Reading side-chain swaps in an antibody Fv against a HIT family protein

The binder covers a patch near the N-terminus of a HIT family protein from Actinomycetes: a short, largely hydrophobic helix, the alanine-rich loop after it, and neighbouring strands and loops that bring in charged residues and histidines. Nothing here was made or assayed, so every structure and every effect on binding is a prediction.

The target sequence is MDVIHDVPAQAECVFCEIIAGRAPAAVVREWPEVIAIRPLHPVTPGHTLVIPHAHVADVGTDPAVSARTMAAAAQLAGELASANVITSRGAAATQTVRHLHLHVVPRRRGDGLPLPWTPQRTARQTGGTR

The starting Fv is VH: EVQLVESGGGLVKPGGSLKLSCTASGFTISDYFMSWVRQTPEKRLEWVAFIFRDGNRSYYPDTVKGRFTISRDNAENTLYLQMSSLKSEDTAIYYCARDRVRTFEYWGLGTTLTVSS VL: DIQMTQSPSSLSASLGGRVTITCKASQDIDKNLAWYQHKPGKGPRLLIHYTNKLEPGIPSRFSGSGSGRDYSFSISNLEPEDVATYYCLQSFFANSFGAGTKLELK

A model of the two together, with the target as the first chain:
Amino acid sequence: MDVIHDVPAQAECVFCEIIAGRAPAAVVREWPEVIAIRPLHPVTPGHTLVIPHAHVADVGTDPAVSARTMAAAAQLAGELASANVITSRGAAATQTVRHLHLHVVPRRRGDGLPLPWTPQRTARQTGGTR
Amino acid sequence: EVQLVESGGGLVKPGGSLKLSCTASGFTISDYFMSWVRQTPEKRLEWVAFIFRDGNRSYYPDTVKGRFTISRDNAENTLYLQMSSLKSEDTAIYYCARDRVRTFEYWGLGTTLTVSS
Amino acid sequence: DIQMTQSPSSLSASLGGRVTITCKASQDIDKNLAWYQHKPGKGPRLLIHYTNKLEPGIPSRFSGSGSGRDYSFSISNLEPEDVATYYCLQSFFANSFGAGTKLELK
């Protein structure tokens, strides 16, 4: 009975399944312990996800894995004129996949992507009264 | 020099079992993902198993899932494929391969499995 | 499953010539395509990954191109050692090989 009910936790991780070829993805760059893929819904042209082969939950879980992942992300960012490198830990930071991934987001003047220190809107207004 | 040498192929009756081995030299398999790929008598190539470096995660196509088990002994630099409930459709040359994230970069010479009454 | 349709199934060409082999995927594979050379008695050899990136040690007379669903592989300045069967492989989702193209010299 126990064997029938065992499902490995890694079999439910979308990034582990991408690495194994069990989920679709474009692998656009590889390093010995890290891959870079094209996200399904890029926020800017050239947006990539940098993902360690190791299944660790987030940037705080294993600093050595996080350091190697950042080194790969830094190479991609260094090829861009302007970029952000972003990773999230926890639901309040919007993390939904509990396998470390770093966003490398190319930036251009006026692209409209907010950062924590840029002006934010508290509500949107419709054009009807304006 | 990277070398992969498969062994353990042979003739097996349907429903039988067989375990293949692949010994690596010129590199340390614990640094790499590993896969098994087979070539059918029709010369078609088919991936059949994939295993992570730590040996704790493995993946299979539906055609062999539940019948084949990939494993590795990193201390012995050896990859295995345990096959059970064999069917005539499993007749093939079986290659082990060093896997570079869904791309098979180095292959062995192959070992032949024949499943026949 | 992603099906790969490889053409032609066989091909004959002269030394010093050029050949082109195509693979068409059943869906967009976003350039995740590799080309392999296979000679009898040996394991396959990876020539090209990600459509057009040559592996180390592979001569520049081998080339690849394509996007979306449509991909091509070419060998220029054919040499005797190029006699082999050639396969494409998609790696966008799982792994699917083309049926192969057997290359012979005239």

Numbering runs sequentially along each chain, without an antibody numbering scheme. Each step is built on the current lead and compared with it.

Step 1 combines VH F50P/F52I with VL N32F, and it ranks far lower than the start. In the starting design, the CDR-H2 phenylalanines rest on target A20 and I19 in the helix, while VL N32 in CDR-L1 hydrogen bonds to the target V27 backbone. The variant has no reliable pose. It removes aromatic packing and a polar amide at once, so the blame cannot be divided.

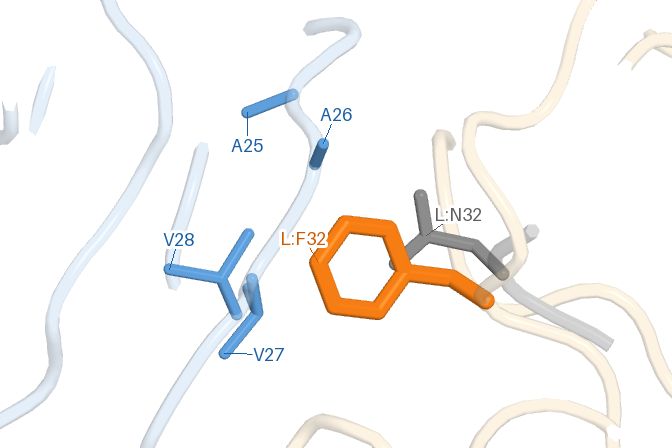
VL N32F overlaid on the earlier pose near target A25 to V28, with the old side chain gray, the new one orange and the target blue. Throughout, dashed lines are the polar contacts of just the one model drawn; only those that persist from model to model count as bonds in the text.

Step 2 is VL A94T, which underperforms in silico. This CDR-L3 alanine makes a backbone-to-backbone hydrogen bond with target G21. Threonine could in principle keep it, so its branched side chain may be the difficulty, but there is no dependable pose to check.

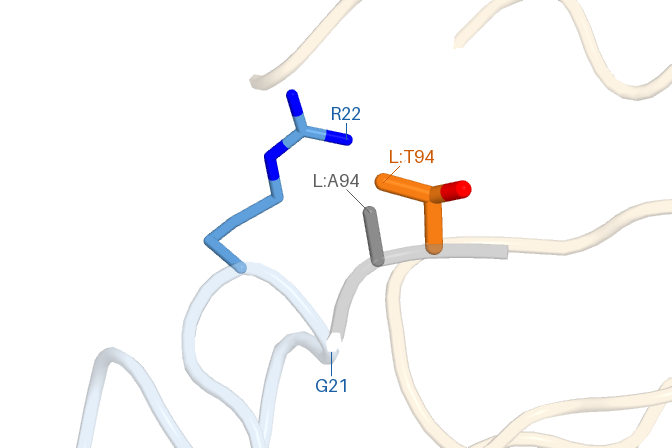
VL A94T beside target G21 and R22.

Step 3, VL K53S in CDR-L2, is predicted to bind worse. The lysine only grazes target V28, and the serine variant gives no trustworthy pose. So faint a contact does not explain the drop.

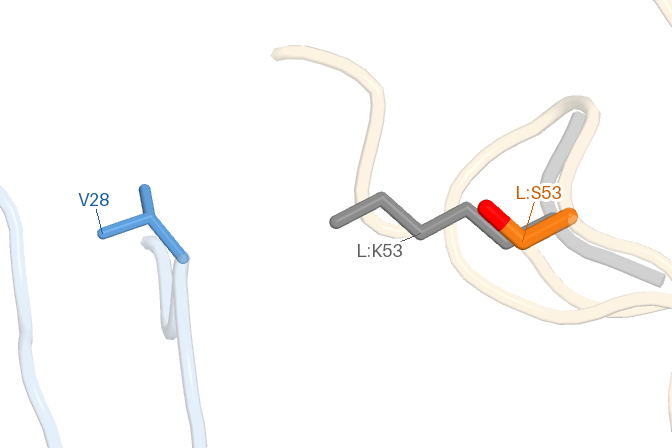
VL K53S overlaid on the earlier pose near target V28.

Step 4 makes VH R53K in CDR-H2, which ranks higher and becomes the current lead. Lysine keeps the arginine's hydrogen bonds to target H53 and the target P32 backbone, and gives up its packing against target E33. VH V101 now reaches target H53 too. The slimmer cation may let the loops settle more closely around that histidine.

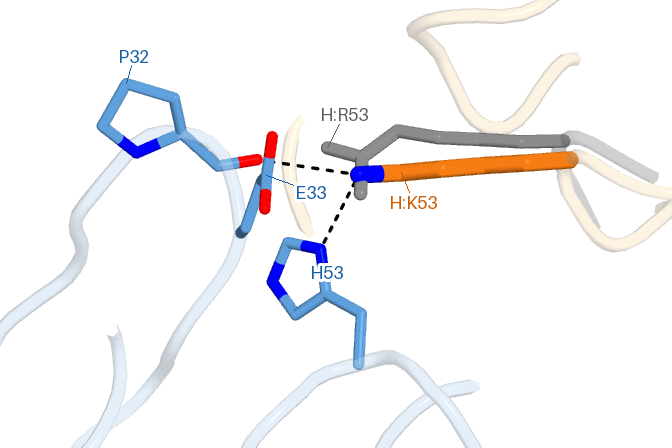
VH R53K with target P32, E33 and H53.

With VH Y59Q, step 5 underperforms by a wide margin. The CDR-H2 tyrosine lies against target A20 and R22, and no convincing pose emerges without it. A flat ring can cover both a methyl group and an arginine side chain, which flexible, polar glutamine probably does poorly.

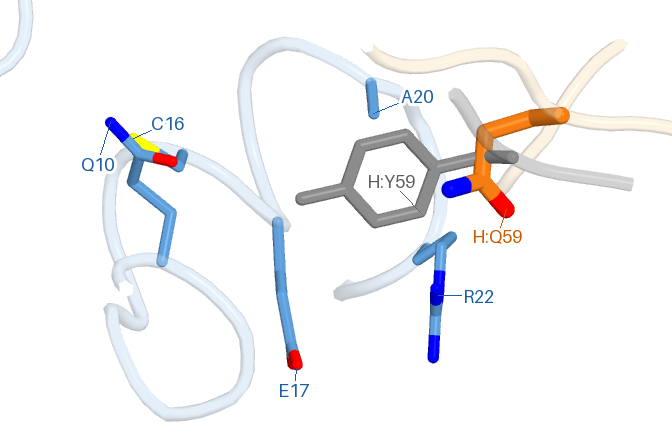
VH Y59Q with target Q10, C16, E17, A20 and R22.

Step 6 tries VH F33Q in CDR-H1 and ranks lower. Phenylalanine packs against target I19 and H53, whereas glutamine offers a hydrogen bond to the histidine. VH K53 loses its hold on target P32 and H53 and forms a salt bridge with target E33, while VH R57 and Y60 pick up hydrogen bonds. The new polar contacts apparently do not repay the lost packing and the displaced lysine.

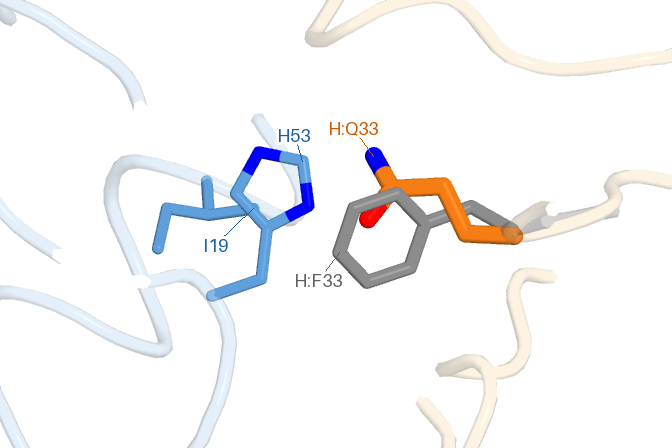
VH F33Q with target I19 and H53.

Step 7 joins VH F50Y/R102S to VL Y50R, and predicted binding is much worse. In the current lead, VH F50 covers target I19 and A20, VH R102 in CDR-H3 hydrogen bonds to the target I18 backbone, and VL Y50 in CDR-L2 touches target V28. No reliable pose remains. A hydroxyl in a nonpolar contact, a side chain too short for its partner and a charge beside valine are all plausible causes.

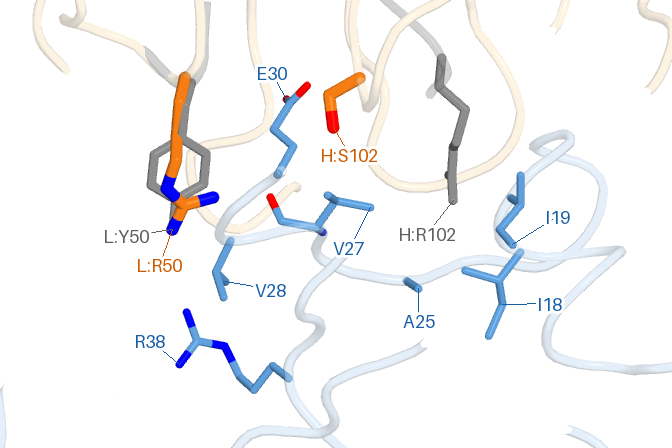
VH R102S and VL Y50R overlaid on the earlier pose, with target I18, I19, A25, V27, V28, E30 and R38.

Step 8, VL N32D, ranks far below the current lead. Asparagine's amide can donate a hydrogen bond to the target V27 backbone, while aspartate has nearly the same shape but no donor. The variant's pose is uncertain, but a charge facing a backbone carbonyl would be a reasonable explanation.

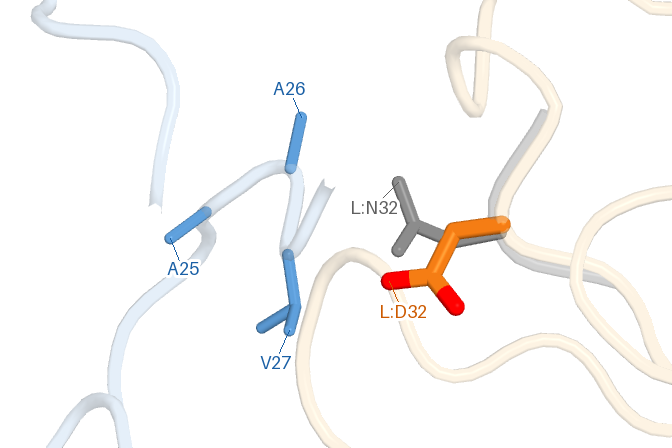
VL N32D overlaid on the earlier pose near target A25, A26 and V27.

Step 9 brings together VH R102K and VL D30E/A94P, and it underperforms. VL E30 in CDR-L1 keeps the aspartate's salt bridge to target R38. VH K102, however, loses the hydrogen bond to target I18, and VL P94, which has no backbone NH, loses the one to target G21. The pose shifts, and VL F92 gives up its backbone bond with target A25. This step alone cannot say which swap is responsible.

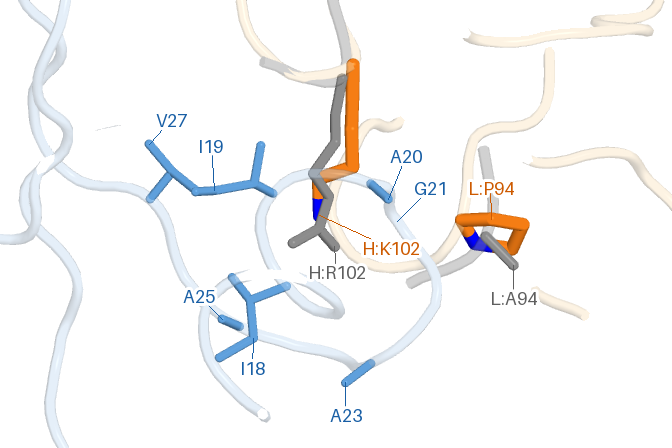
VH R102K and VL A94P with target I18 to G21, A23, A25 and V27.

Step 10 is VH F33Y, predicted to bind far worse. Only a hydroxyl is added to the ring that sits on target I19 and H53, yet the pose becomes unreliable. Together with the glutamine result, this suggests a snug site that prefers an entirely nonpolar ring.

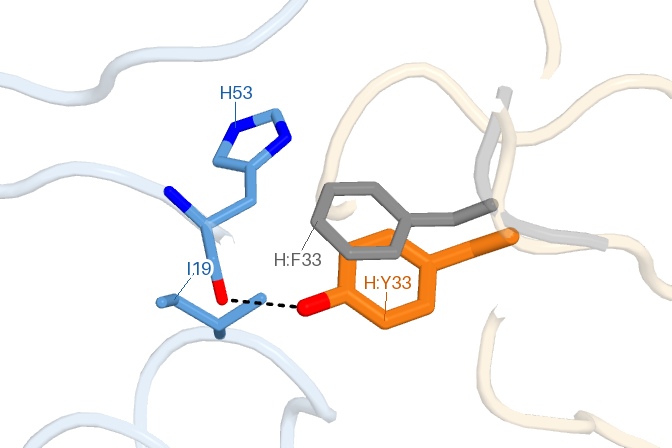
VH F33Y with target I19 and H53.

Step 11, VH N56S, outperforms the current lead in silico and replaces it. Neither side chain at this CDR-H2 position keeps in touch with the target, but neighbouring VH R57 gains a hydrogen bond to the target A11 backbone. The benefit may be indirect, through the shape of the loop.

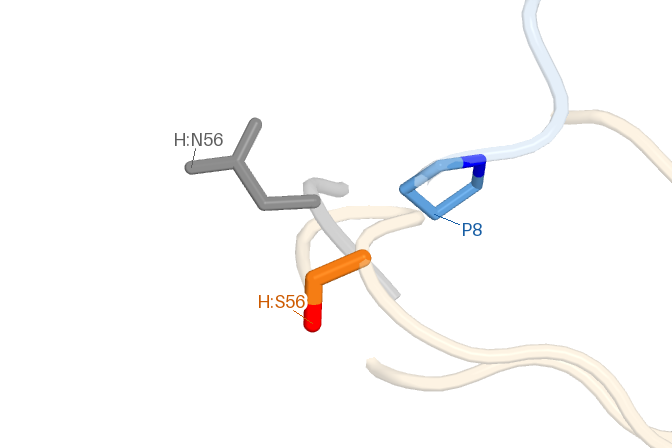
VH N56S near target P8.

Step 12 makes VL D30E/N32Q/A94P, ranks higher, and is carried forward whole. VL E30 retains the salt bridge to target R38. VL Q32 keeps the hydrogen bond to the target V27 backbone and also packs on target A26 and V27, as suits a longer amide. VL P94 again forfeits the bond to target G21, and VL F92 comes off target A26. Since VL D30E/A94P also appeared in step 9, suspicion there falls on VH R102K and credit here leans toward VL N32Q, though neither was tried alone.

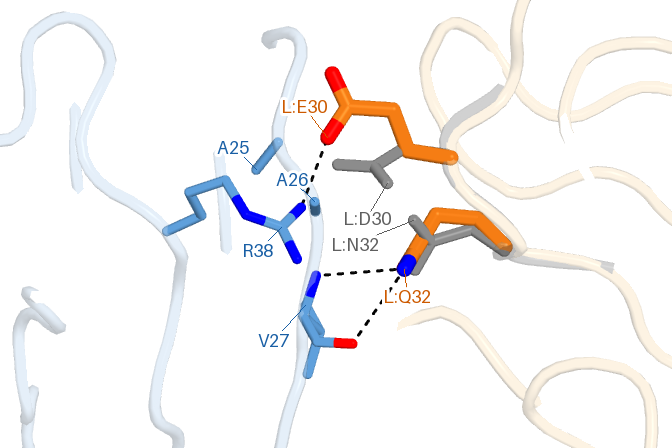
VL N32Q and D30E with target A25, A26, V27 and R38.

In step 13, VH K53R ranks far lower. The lysine hydrogen bonds to target H53 and packs against it, and restoring arginine leaves no dependable pose. This agrees in direction with step 4, although arginine did dock in the starting design, so the size of the penalty may depend on the swaps made since.

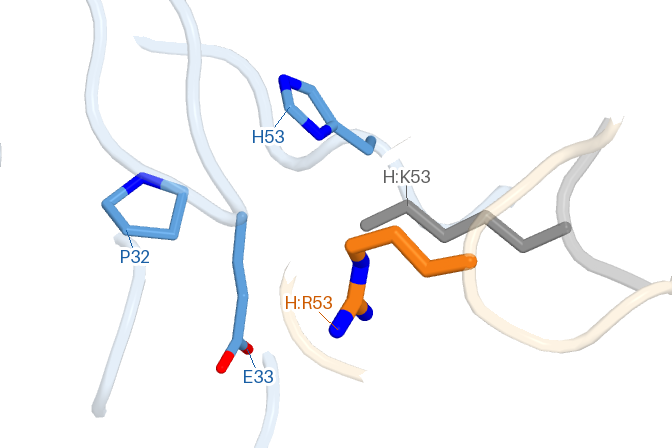
VH K53R with target P32, E33 and H53.

Step 14, VL N52S/F93A, ranks about level, and the current lead stays. VL position 52 in CDR-L2 has no lasting target contact either way. In CDR-L3, VL F93 spans target R22, A23 and P24, while alanine reaches only the proline. VL F92 and P94 gain packing on target A26 and R22 respectively, and VH F50 and V101 lose target I19. The ring seems dispensable in this pairing, perhaps because its neighbours compensate.

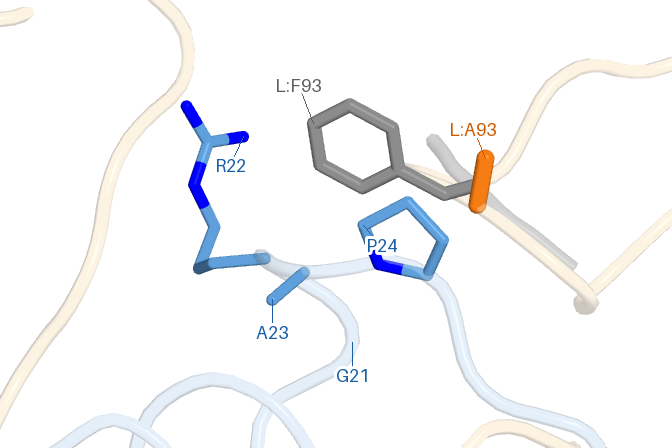
VL F93A with target G21, R22, A23 and P24.

Step 15 pairs VH I29F with VL K31D and is predicted to bind better, so both swaps are kept. These CDR-H1 and CDR-L1 positions make no persistent target contact before or after, though VL Y50 gains packing on target V27. Altered loop support or surface charge could be involved, but the contacts do not settle which swap helps or why.

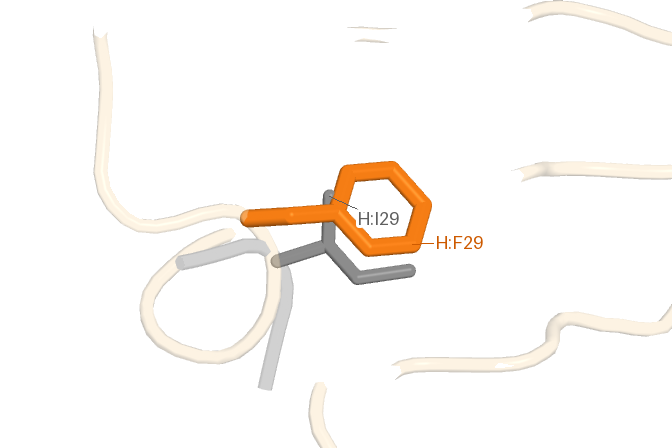
VH I29F, with no target residue close enough to be drawn.

The best design overall carries VH I29F/R53K/N56S and VL D30E/K31D/N32Q/A94P. It ranks far above the start, with a confidently predicted interface.

Its sequence is VH: EVQLVESGGGLVKPGGSLKLSCTASGFTFSDYFMSWVRQTPEKRLEWVAFIFKDGSRSYYPDTVKGRFTISRDNAENTLYLQMSSLKSEDTAIYYCARDRVRTFEYWGLGTTLTVSS VL: DIQMTQSPSSLSASLGGRVTITCKASQDIEDQLAWYQHKPGKGPRLLIHYTNKLEPGIPSRFSGSGSGRDYSFSISNLEPEDVATYYCLQSFFPNSFGAGTKLELK

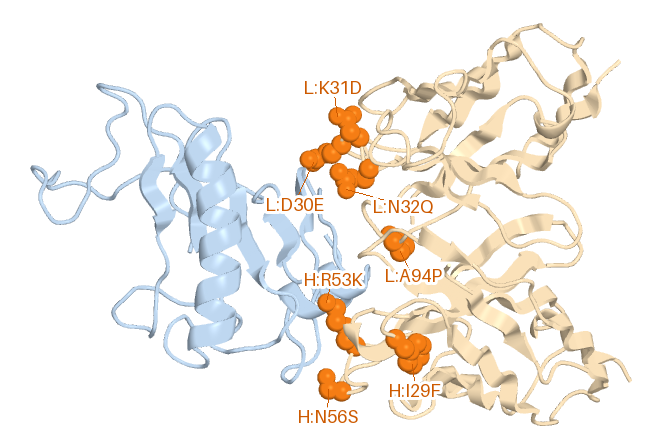
The final complex, with the target pale blue, the binder pale orange and side chains that differ from the start as orange spheres.

For this target, the predictions favor aromatic and nonpolar cover over I19 and A20, supplied by VH F33, F50, F52, Y59 and V101. Single swaps make the clearest case for phenylalanine at VH 33 and tyrosine at VH 59. Beside target H53, they favor lysine over arginine at VH 53.

Along the target backbone from I18 to V27, they favor hydrogen-bonding partners: VH R102, the backbone of VL F92, and a neutral amide at VL 32, glutamine in the best design. The salt bridges from VH R100 to target E30 and from an acidic VL 30 to target R38 are present at both start and finish, though no swap tests their removal.

The predictions argue against polar groups at VH 33, glutamine at VH 59, aspartate at VL 32, threonine at VL 94 and serine at VL 53. Replacing VH F50 or R102 also looks risky, on evidence from combined swaps only. VL 93 appears more forgiving, and positions just outside the interface are worth exploring for indirect gains.